The target is the eukaryotic large ribosomal subunit protein eL30: MAAGKKQKKALESINTKLALVMKSGKCVLGLKQSLKTLRQGKSKLVIIANNTSPLRVSEIEYYAMLSKTDVFQYSGNNIELGTACGKYFRVATLSITDPGDSDIIKTIPTDQANQ

The starting binder is a nanobody (VHH): QVQLVESGGGLVQPGGSLRLSCVASGFIYTPDSEYIWGWFRQAPGKEREGLSRIASGAGGVTSYSDSVKGRFTISRDNAKNTVYLQMNSLKPEDTAVYYCARVEFGPDEDDEEMYWGQGTQVTVSS

Structure prediction before any mutation:
């Protein structure tokens, strides 16, 4: 019960913070553009929808590891992630290059349980 | 023969409430169907404005424009193939033609198609 409430609040918080990035920051949507920002060293955080194929996840994580960029696996699918970004299309992968006014980079739950 | 039909518009006093409905027909339903409902509005002389979205997925993720956040609530009833917009604390600035929209997603990433309703008039005035 407590764990489920914390995860729901964390997801709602992530959606709100992501909306603020879309308003005040800079973000690229899609795999190709996200990988480009990783190769260029411009990415601050990559978010991946939960229905992304394992091969694609591995590719993203590899480039993120090389550029020392955190990856967050969003608990919703690519339609839900796209909707959270205020879009009417699917978003499987996105890369935040400037969080703007959002504290998403500082507060997003990445593998924090092991650190 | 895909149709979206809005209803529930009308005249209301400032501070009042309205609930819009939009019923979809002609879509081939499957359990795997993926789509996004949206509500838009267009006031005379203004561009069409997106107001709210709700995803078909299990989470039912929503998004709202700043102009309506906190006053409007989007919801859906998948069994009735219907989306709703609950509009509270209405202002004269909310006067517009309101449209529902639905984006259908095919199996390929670029197989999105957007469908529009005919619109329903909402007028907020004394």
């Amino acid at each position: 019960m407590a764990a489920g409430k914390k995860q729901k609040k964390a997801l709602e918080s992530i959606n709100t913070k992501l909306a603020l990035v879309m308003k005040s920051g800079k973000c690229v949507l899609g795999l190709k553009q996200s990988l480009k920002t990783l190769r260029q060293g411009k990415s601050k955080l990559v978010i991946i929808a939960n229905n992304t194929s394992p091969l694609r996840v591995s590719e993203i994580e590899y480039y993120a590891m090389l550029s020392k960029t955190d990856v967050f696996q969003y608990s919703g699918n690519n339609i839900e992630l796209g909707t959270a970004c205020g879009k009417y299309f699917r978003v499987a992968t996105l890369s935040i290059t400037d969080p703007g006014d959002s504290d998403i980079i500082k507060t997003i739950p990445t593998d924090q349980a092991n650190q | 023969q895909v149709q979206l039909v809005e209803s529930g518009g009308g005249l209301v006093q400032p501070g009042g409430s309205l609930r819009l409905s939009c019923v979809a027909s002609g879509f081939i339903y499957t359990p795997d169907s993926e789509y996004i409902w949206g509500w838009f509005r267009q006031a005379p002389g203004k561009e069409r404005e997106g107001l709210s979205r709700i995803a078909s997925g299990a989470g039912g993720v929503t998004s709202y424009s700043d102009s309506v956040k906190g006053r409007f609530t989007i919801s859906r009833d998948n069994a009735k193939n219907t989306v709703y917009l609950q509009m509270n604390s209405l202002k004269p600035e909310d006067t517009a033609v309101y449209y529902c929209a639905r984006v259908e997603f095919g199996p390929d990433e670029d197989d999105e198609e957007m469908y529009w309703g005919q619109g329903t008039q909402v007028t907020v005035s004394s």

The site on eL30 centres on a helix carrying Ile79, Glu80, Thr83 and Ala84, followed by a loop from Gly86 to Arg90. In the starting design, all three CDRs touch this stretch, while framework Phe40 rests against target Tyr88 and framework Asp66 forms a salt bridge with target Lys23. Numbering is sequential along each chain and follows no antibody scheme. All structures and binding effects here come from computation, and none is measured.

## Phe105 to Tyr

Mutating phenylalanine 105 to tyrosine in CDR3 reduces predicted binding. The phenylalanine lies against target Ile79, Phe89 and Arg90, whereas the variant has no reliable placement. The only addition is a hydroxyl, which may be awkward to accommodate among largely nonpolar contacts.

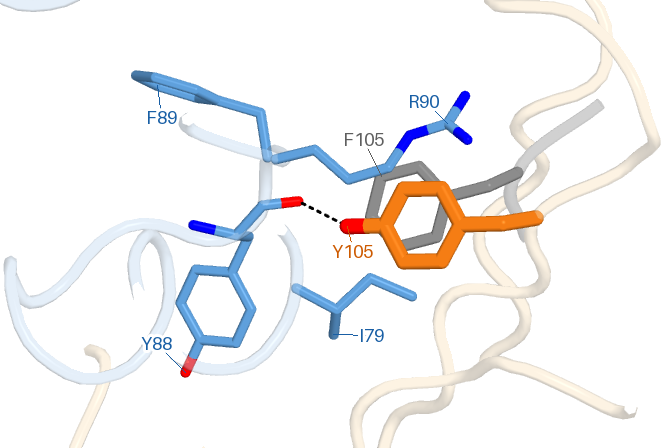
Phenylalanine 105 (gray) to tyrosine (orange), with target Ile79, Tyr88, Phe89 and Arg90 in blue. Each close-up shows one of several predicted models, with close polar atoms joined by dashes; some don't hold up in repeat predictions, and the text doesn't count them.

## Glu34 to Tyr

For glutamate 34 to tyrosine in CDR1, the predicted effect is strongly negative. Glu34 sits against target Ile79, and with tyrosine the model cannot settle on a complex. An aromatic ring might seem a natural partner for isoleucine, but it may be too bulky here.

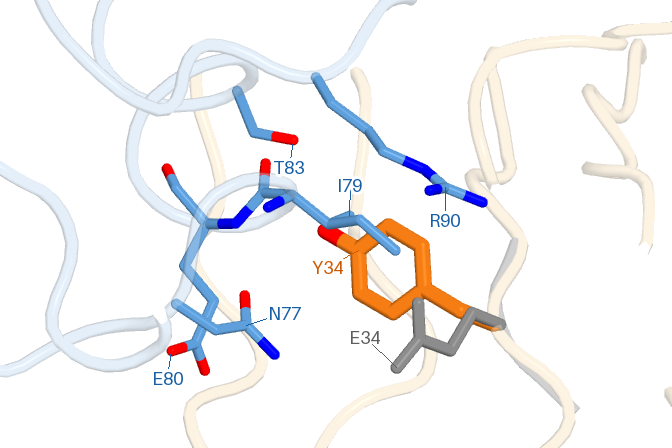
Glutamate 34 to tyrosine, overlaid on the earlier pose near target Asn77, Ile79 and Glu80.

## Gly106 to Ser

Changing glycine 106 to serine makes the nanobody less likely to bind, by the model. This CDR3 glycine makes a backbone hydrogen bond with target Arg90, and the variant's pose is uncertain. Glycine allows backbone angles that other residues disfavor, which the loop may need to reach the arginine.

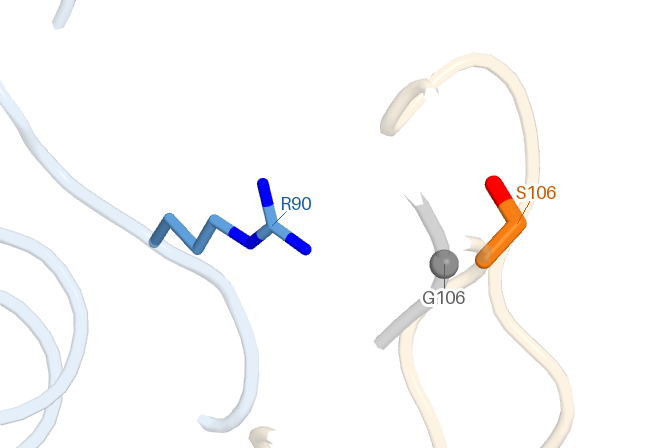
Glycine 106 to serine, overlaid on the earlier pose beside target Arg90.

## Asp110 to Tyr

With aspartate 110 to tyrosine, predicted binding is sharply reduced. Asp110 is in CDR3 but has no consistent contact with eL30, and the variant cannot be placed with confidence. The contacts do not explain this loss.

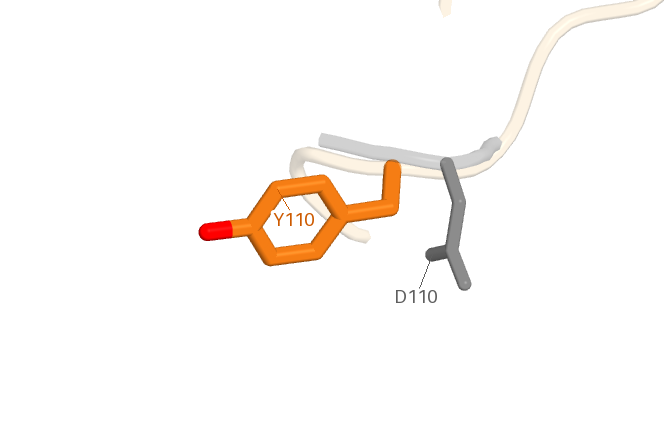
Aspartate 110 to tyrosine, overlaid on the earlier pose, with no target residue close enough to draw.

## Gly106 to Tyr

Glycine 106 to tyrosine has a large negative predicted effect. No dependable pose remains in which to look for the backbone hydrogen bond to target Arg90. Both replacements hurt, the larger one more, which suggests that space or backbone geometry favors glycine.

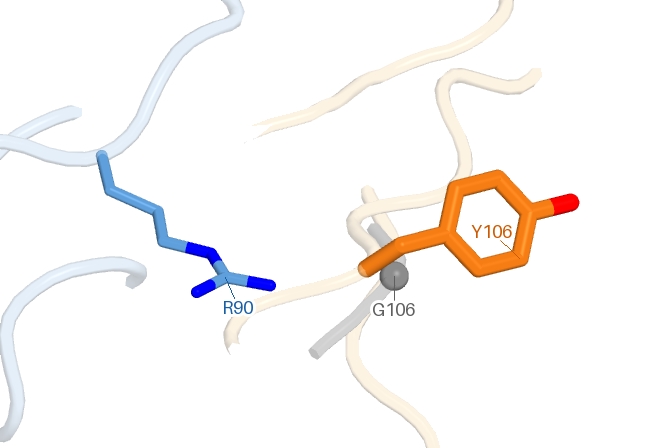
Glycine 106 to tyrosine, superimposed on the earlier pose next to target Arg90.

## Arg53 to Lys

Mutating arginine 53 to lysine in CDR2 leaves the design much less likely to bind, by the model. Arg53 lies across target Thr83, Gly86 and Tyr88, spanning helix and loop, while the lysine variant finds no clear pose. Both residues are positive, so the flat guanidinium group and its hydrogen-bonding capacity probably matter beyond charge alone.

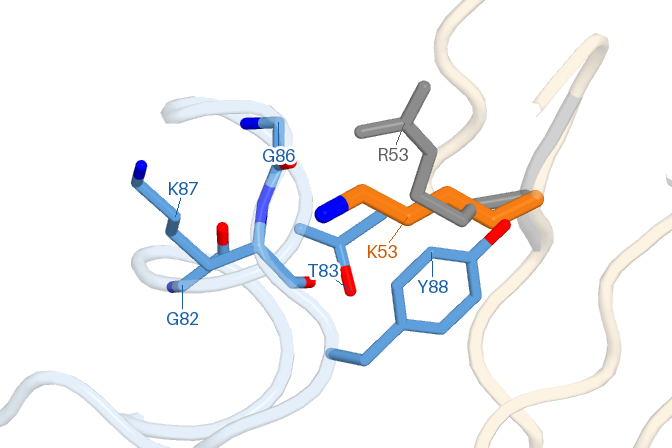
Arginine 53 to lysine, overlaid on the earlier pose with target Thr83, Gly86, Lys87 and Tyr88.

## Glu109 to Trp

Glutamate 109 to tryptophan greatly reduces predicted binding. This CDR3 glutamate only brushes target Arg90, and the variant's binding mode is unresolved. Losing a negative charge near an arginine while adding a large ring could be costly, though so light a contact is thin evidence. The starting design is still the running best.

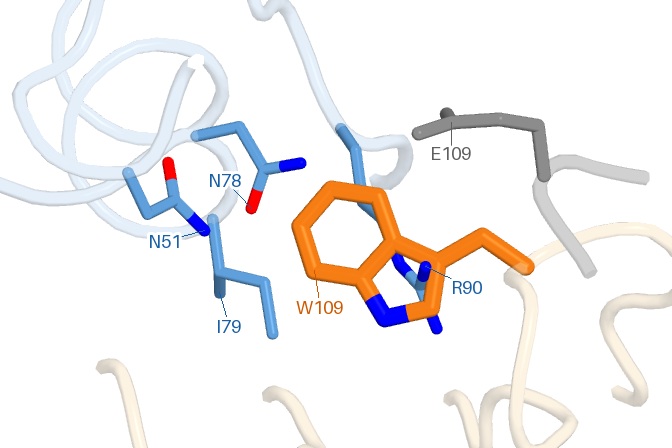
Glutamate 109 to tryptophan, overlaid on the earlier pose near target Asn51, Asn78, Ile79 and Arg90.

## Glu34 to Gln

For glutamate 34 to glutamine, the predicted effect is positive, and this variant becomes the running best. Gln34 keeps the contact with target Ile79, and binder Glu109 gains a backbone hydrogen bond to target Arg90. Glutamine has nearly the shape of glutamate without the charge, which plausibly suits a hydrophobic neighbor better.

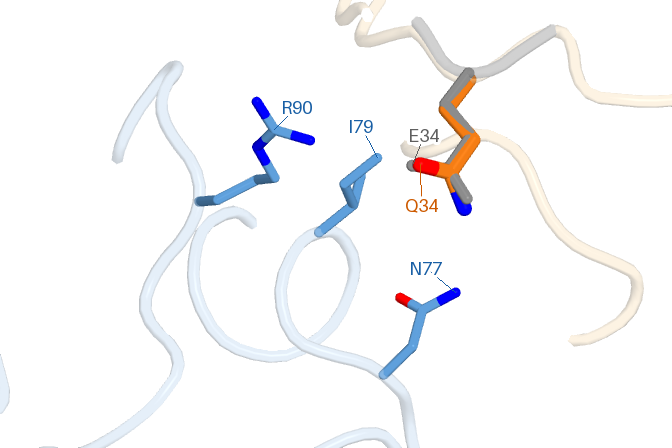
Glutamate 34 to glutamine, with target Asn77, Ile79 and Arg90.

## Gln34 to Leu

Changing glutamine 34 to leucine reduces predicted binding by a wide margin. Glutamine rests on target Ile79, but the leucine variant has no trustworthy placement. Together with the tyrosine result, this suggests a preference for a slender side chain with a polar tip. Gln34 is carried forward.

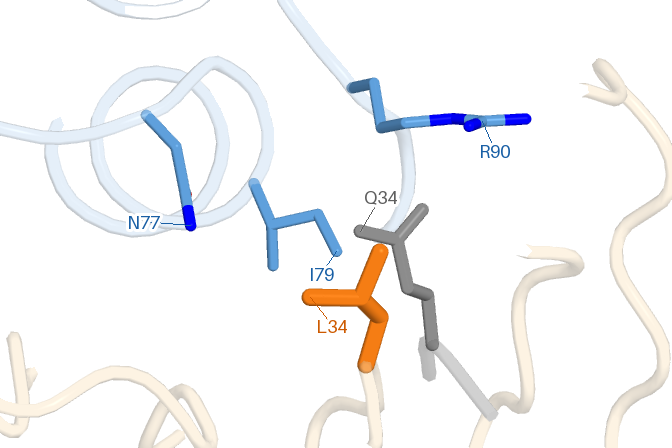
Glutamine 34 to leucine, beside target Asn77, Ile79 and Arg90.

## Glu112 to Gln

With glutamate 112 to glutamine in CDR3, predicted binding is improved, so the mutation joins Gln34 in the running best. The glutamate grazes target Phe89, and the glutamine grazes both Tyr88 and Phe89. A neutral amide may be easier to hold beside these aromatic rings than a carboxylate, although the contacts stay faint.

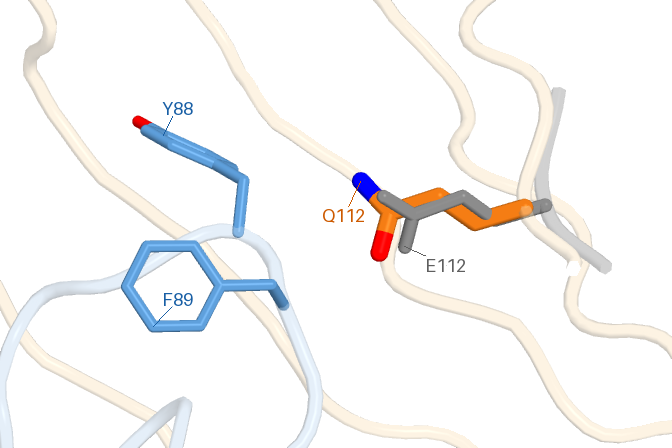
Glutamate 112 to glutamine, with target Tyr88 and Phe89.

## Ile54 to Thr

Isoleucine 54 to threonine leaves predicted binding essentially unchanged. Either residue at this CDR2 position makes only glancing contact with target Thr83, so the side chain probably contributes little to the interface. The running best keeps Ile54.

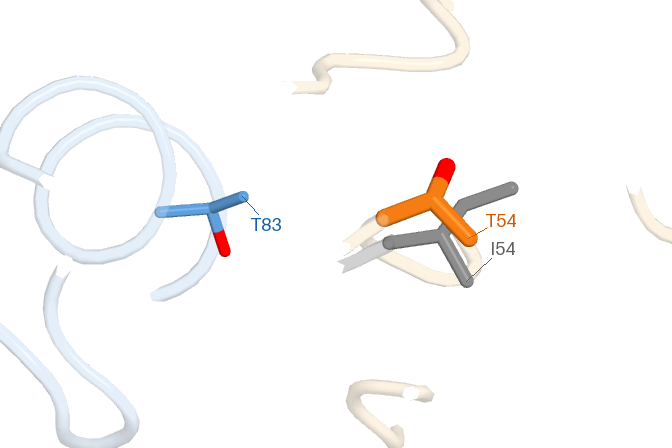
Isoleucine 54 to threonine, next to target Thr83.

## Met114 to Arg

Mutating methionine 114 to arginine in CDR3 makes the design more likely to bind, by the model. The methionine has no persistent target contact, while the arginine just reaches target Tyr88. That touch hardly explains the gain, and another possibility is that a positive charge helps balance the acidic CDR3. The running best now carries Gln34, Gln112 and Arg114.

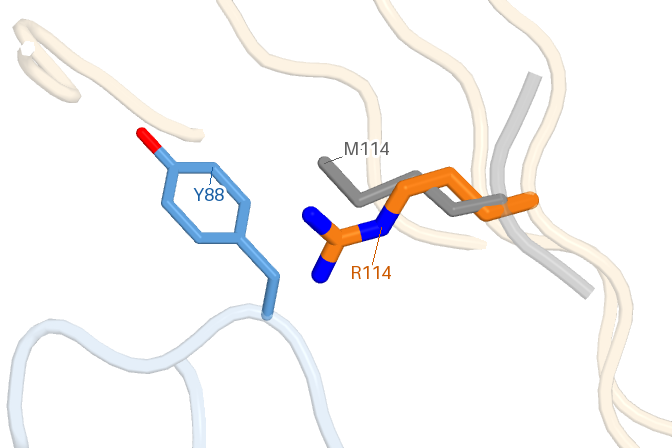
Methionine 114 to arginine, with target Tyr88.

## Ala55 to His

The predicted effect of alanine 55 to histidine is strongly negative. Ala55 in CDR2 nestles against Ile79, Glu80 and Thr83 on the target helix, and the variant yields no convincing complex. A space that suits a methyl group probably cannot take an imidazole ring.

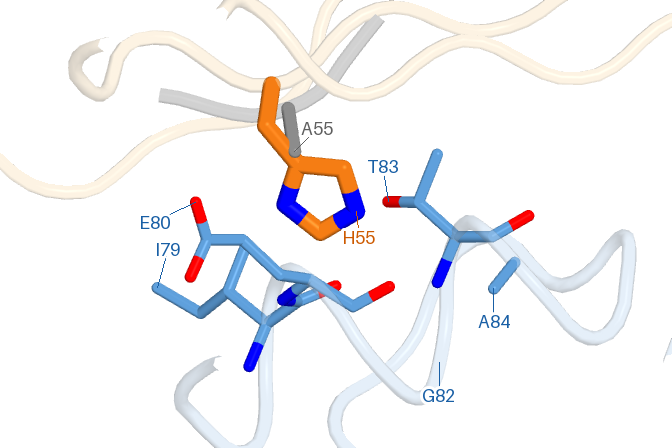
Alanine 55 to histidine, overlaid on the earlier pose against target Ile79, Glu80 and Thr83.

## Ile36 to Val

Changing isoleucine 36 to valine in CDR1 reduces predicted binding. Isoleucine presses against target Ile79 and Tyr88, whereas valine only skims those two and Thr83. Valine is one carbon smaller and apparently leaves this hydrophobic contact underfilled.

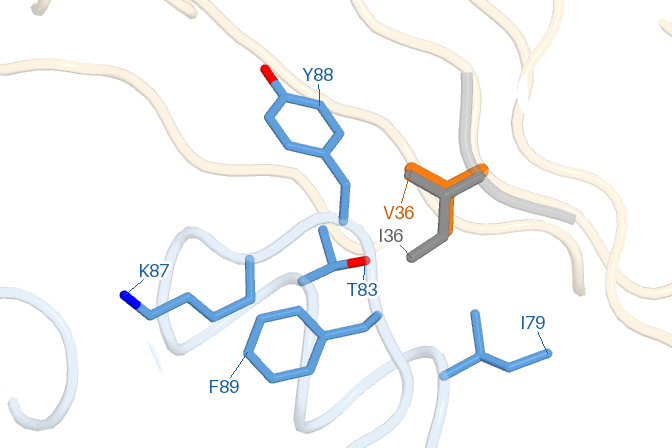
Isoleucine 36 to valine, with target Ile79, Thr83 and Tyr88.

## Ala55 to Leu

With alanine 55 to leucine, the nanobody is far less likely to bind, by the model. Alanine's fit against target Ile79, Glu80 and Thr83 gives way to an uncertain pose. Both a polar ring and an aliphatic chain fare badly here, pointing to size as the likely problem.

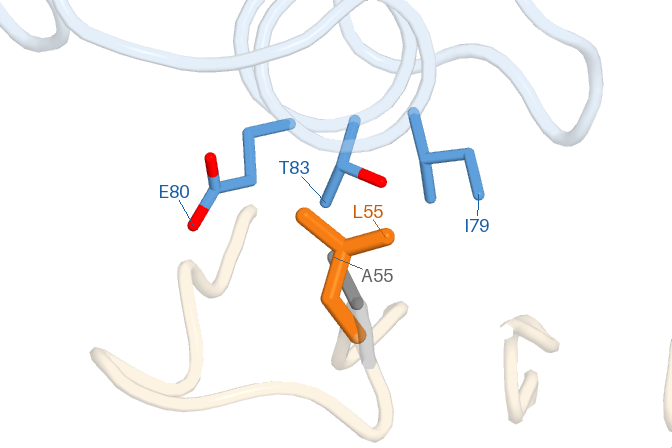
Alanine 55 to leucine, superimposed on the earlier pose with target Ile79, Glu80 and Thr83.

## Val103 to Tyr

Valine 103 to tyrosine in CDR3 has a negative predicted effect. In the running best, valine touches target Tyr88 only lightly. Tyrosine makes fuller contact, but the salt bridge between binder Glu109 and target Arg56 disappears. The larger ring may shift the loop, costing more elsewhere than it gains locally.

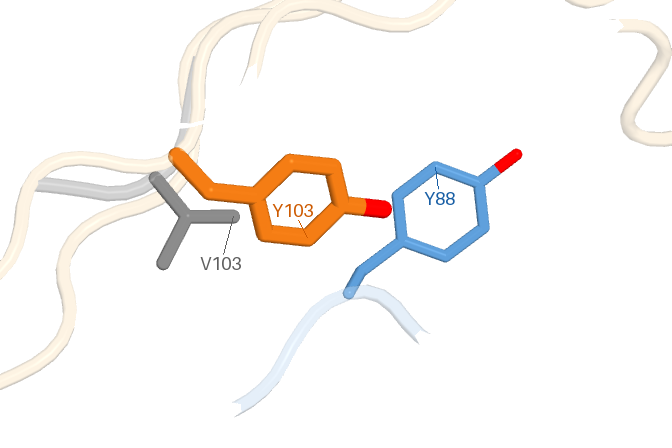
Valine 103 to tyrosine, beside target Tyr88.

## Ser56 to Met

Mutating serine 56 to methionine sharply reduces predicted binding. This CDR2 serine makes marginal contact with target Ile79 and Glu80, and the variant cannot be positioned reliably. As at neighboring binder position 55, a long side chain may crowd the approach to the helix.

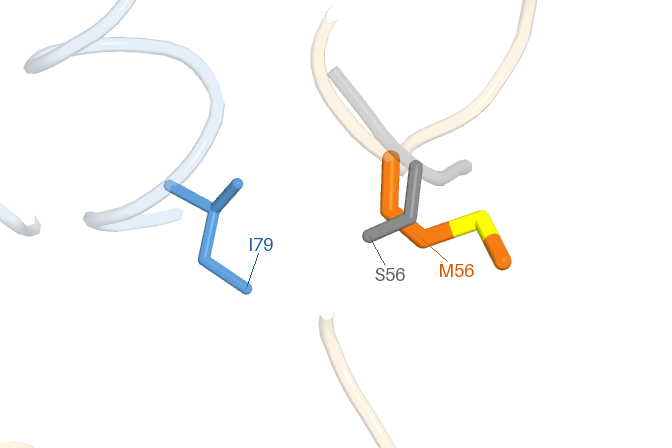
Serine 56 to methionine, overlaid on the earlier pose near target Ile79.

## The overall best and what eL30 favors

The best design combines glutamate 34 to glutamine, glutamate 112 to glutamine and methionine 114 to arginine. Its predicted binding is much improved over the start, and its interface is modelled with confidence.

Its sequence is: QVQLVESGGGLVQPGGSLRLSCVASGFIYTPDSQYIWGWFRQAPGKEREGLSRIASGAGGVTSYSDSVKGRFTISRDNAKNTVYLQMNSLKPEDTAVYYCARVEFGPDEDDQERYWGQGTQVTVSS

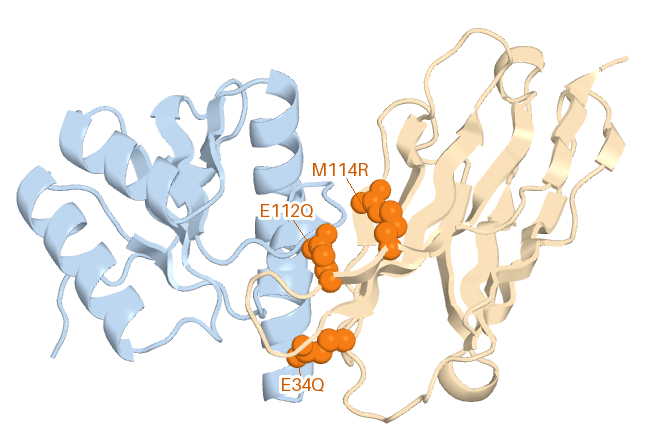
The whole final complex, with eL30 pale blue, the nanobody pale orange and the mutated side chains Gln34, Gln112 and Arg114 as orange spheres.

The predictions favor a binder that covers target Ile79, Tyr88 and Phe89 with well-fitted hydrophobic side chains, here Ile36, Phe40 and Phe105. Against the target helix they favor small residues at binder positions 55 and 56, with Val61 also lying on it. At position 53 they favor arginine, which spans helix and loop and hydrogen-bonds to target Tyr88 in the final model.

Polar contacts complete the modelled interface. Binder Gly106, Asp108, Glu109 and Asp111 hold target Arg90 through backbone hydrogen bonds, while binder Glu109 and Asp66 form salt bridges with target Arg56 and Lys23, respectively. The model prefers glutamine at positions 34 and 112 and arginine at 114, but prefers the acids at 109 and 110 to the aromatics tried there.

By these predictions, the things to avoid are added bulk at binder positions 55, 56 and 103, a side chain at 106, leucine or tyrosine at 34, and even the conservative swaps to valine at 36, lysine at 53 and tyrosine at 105.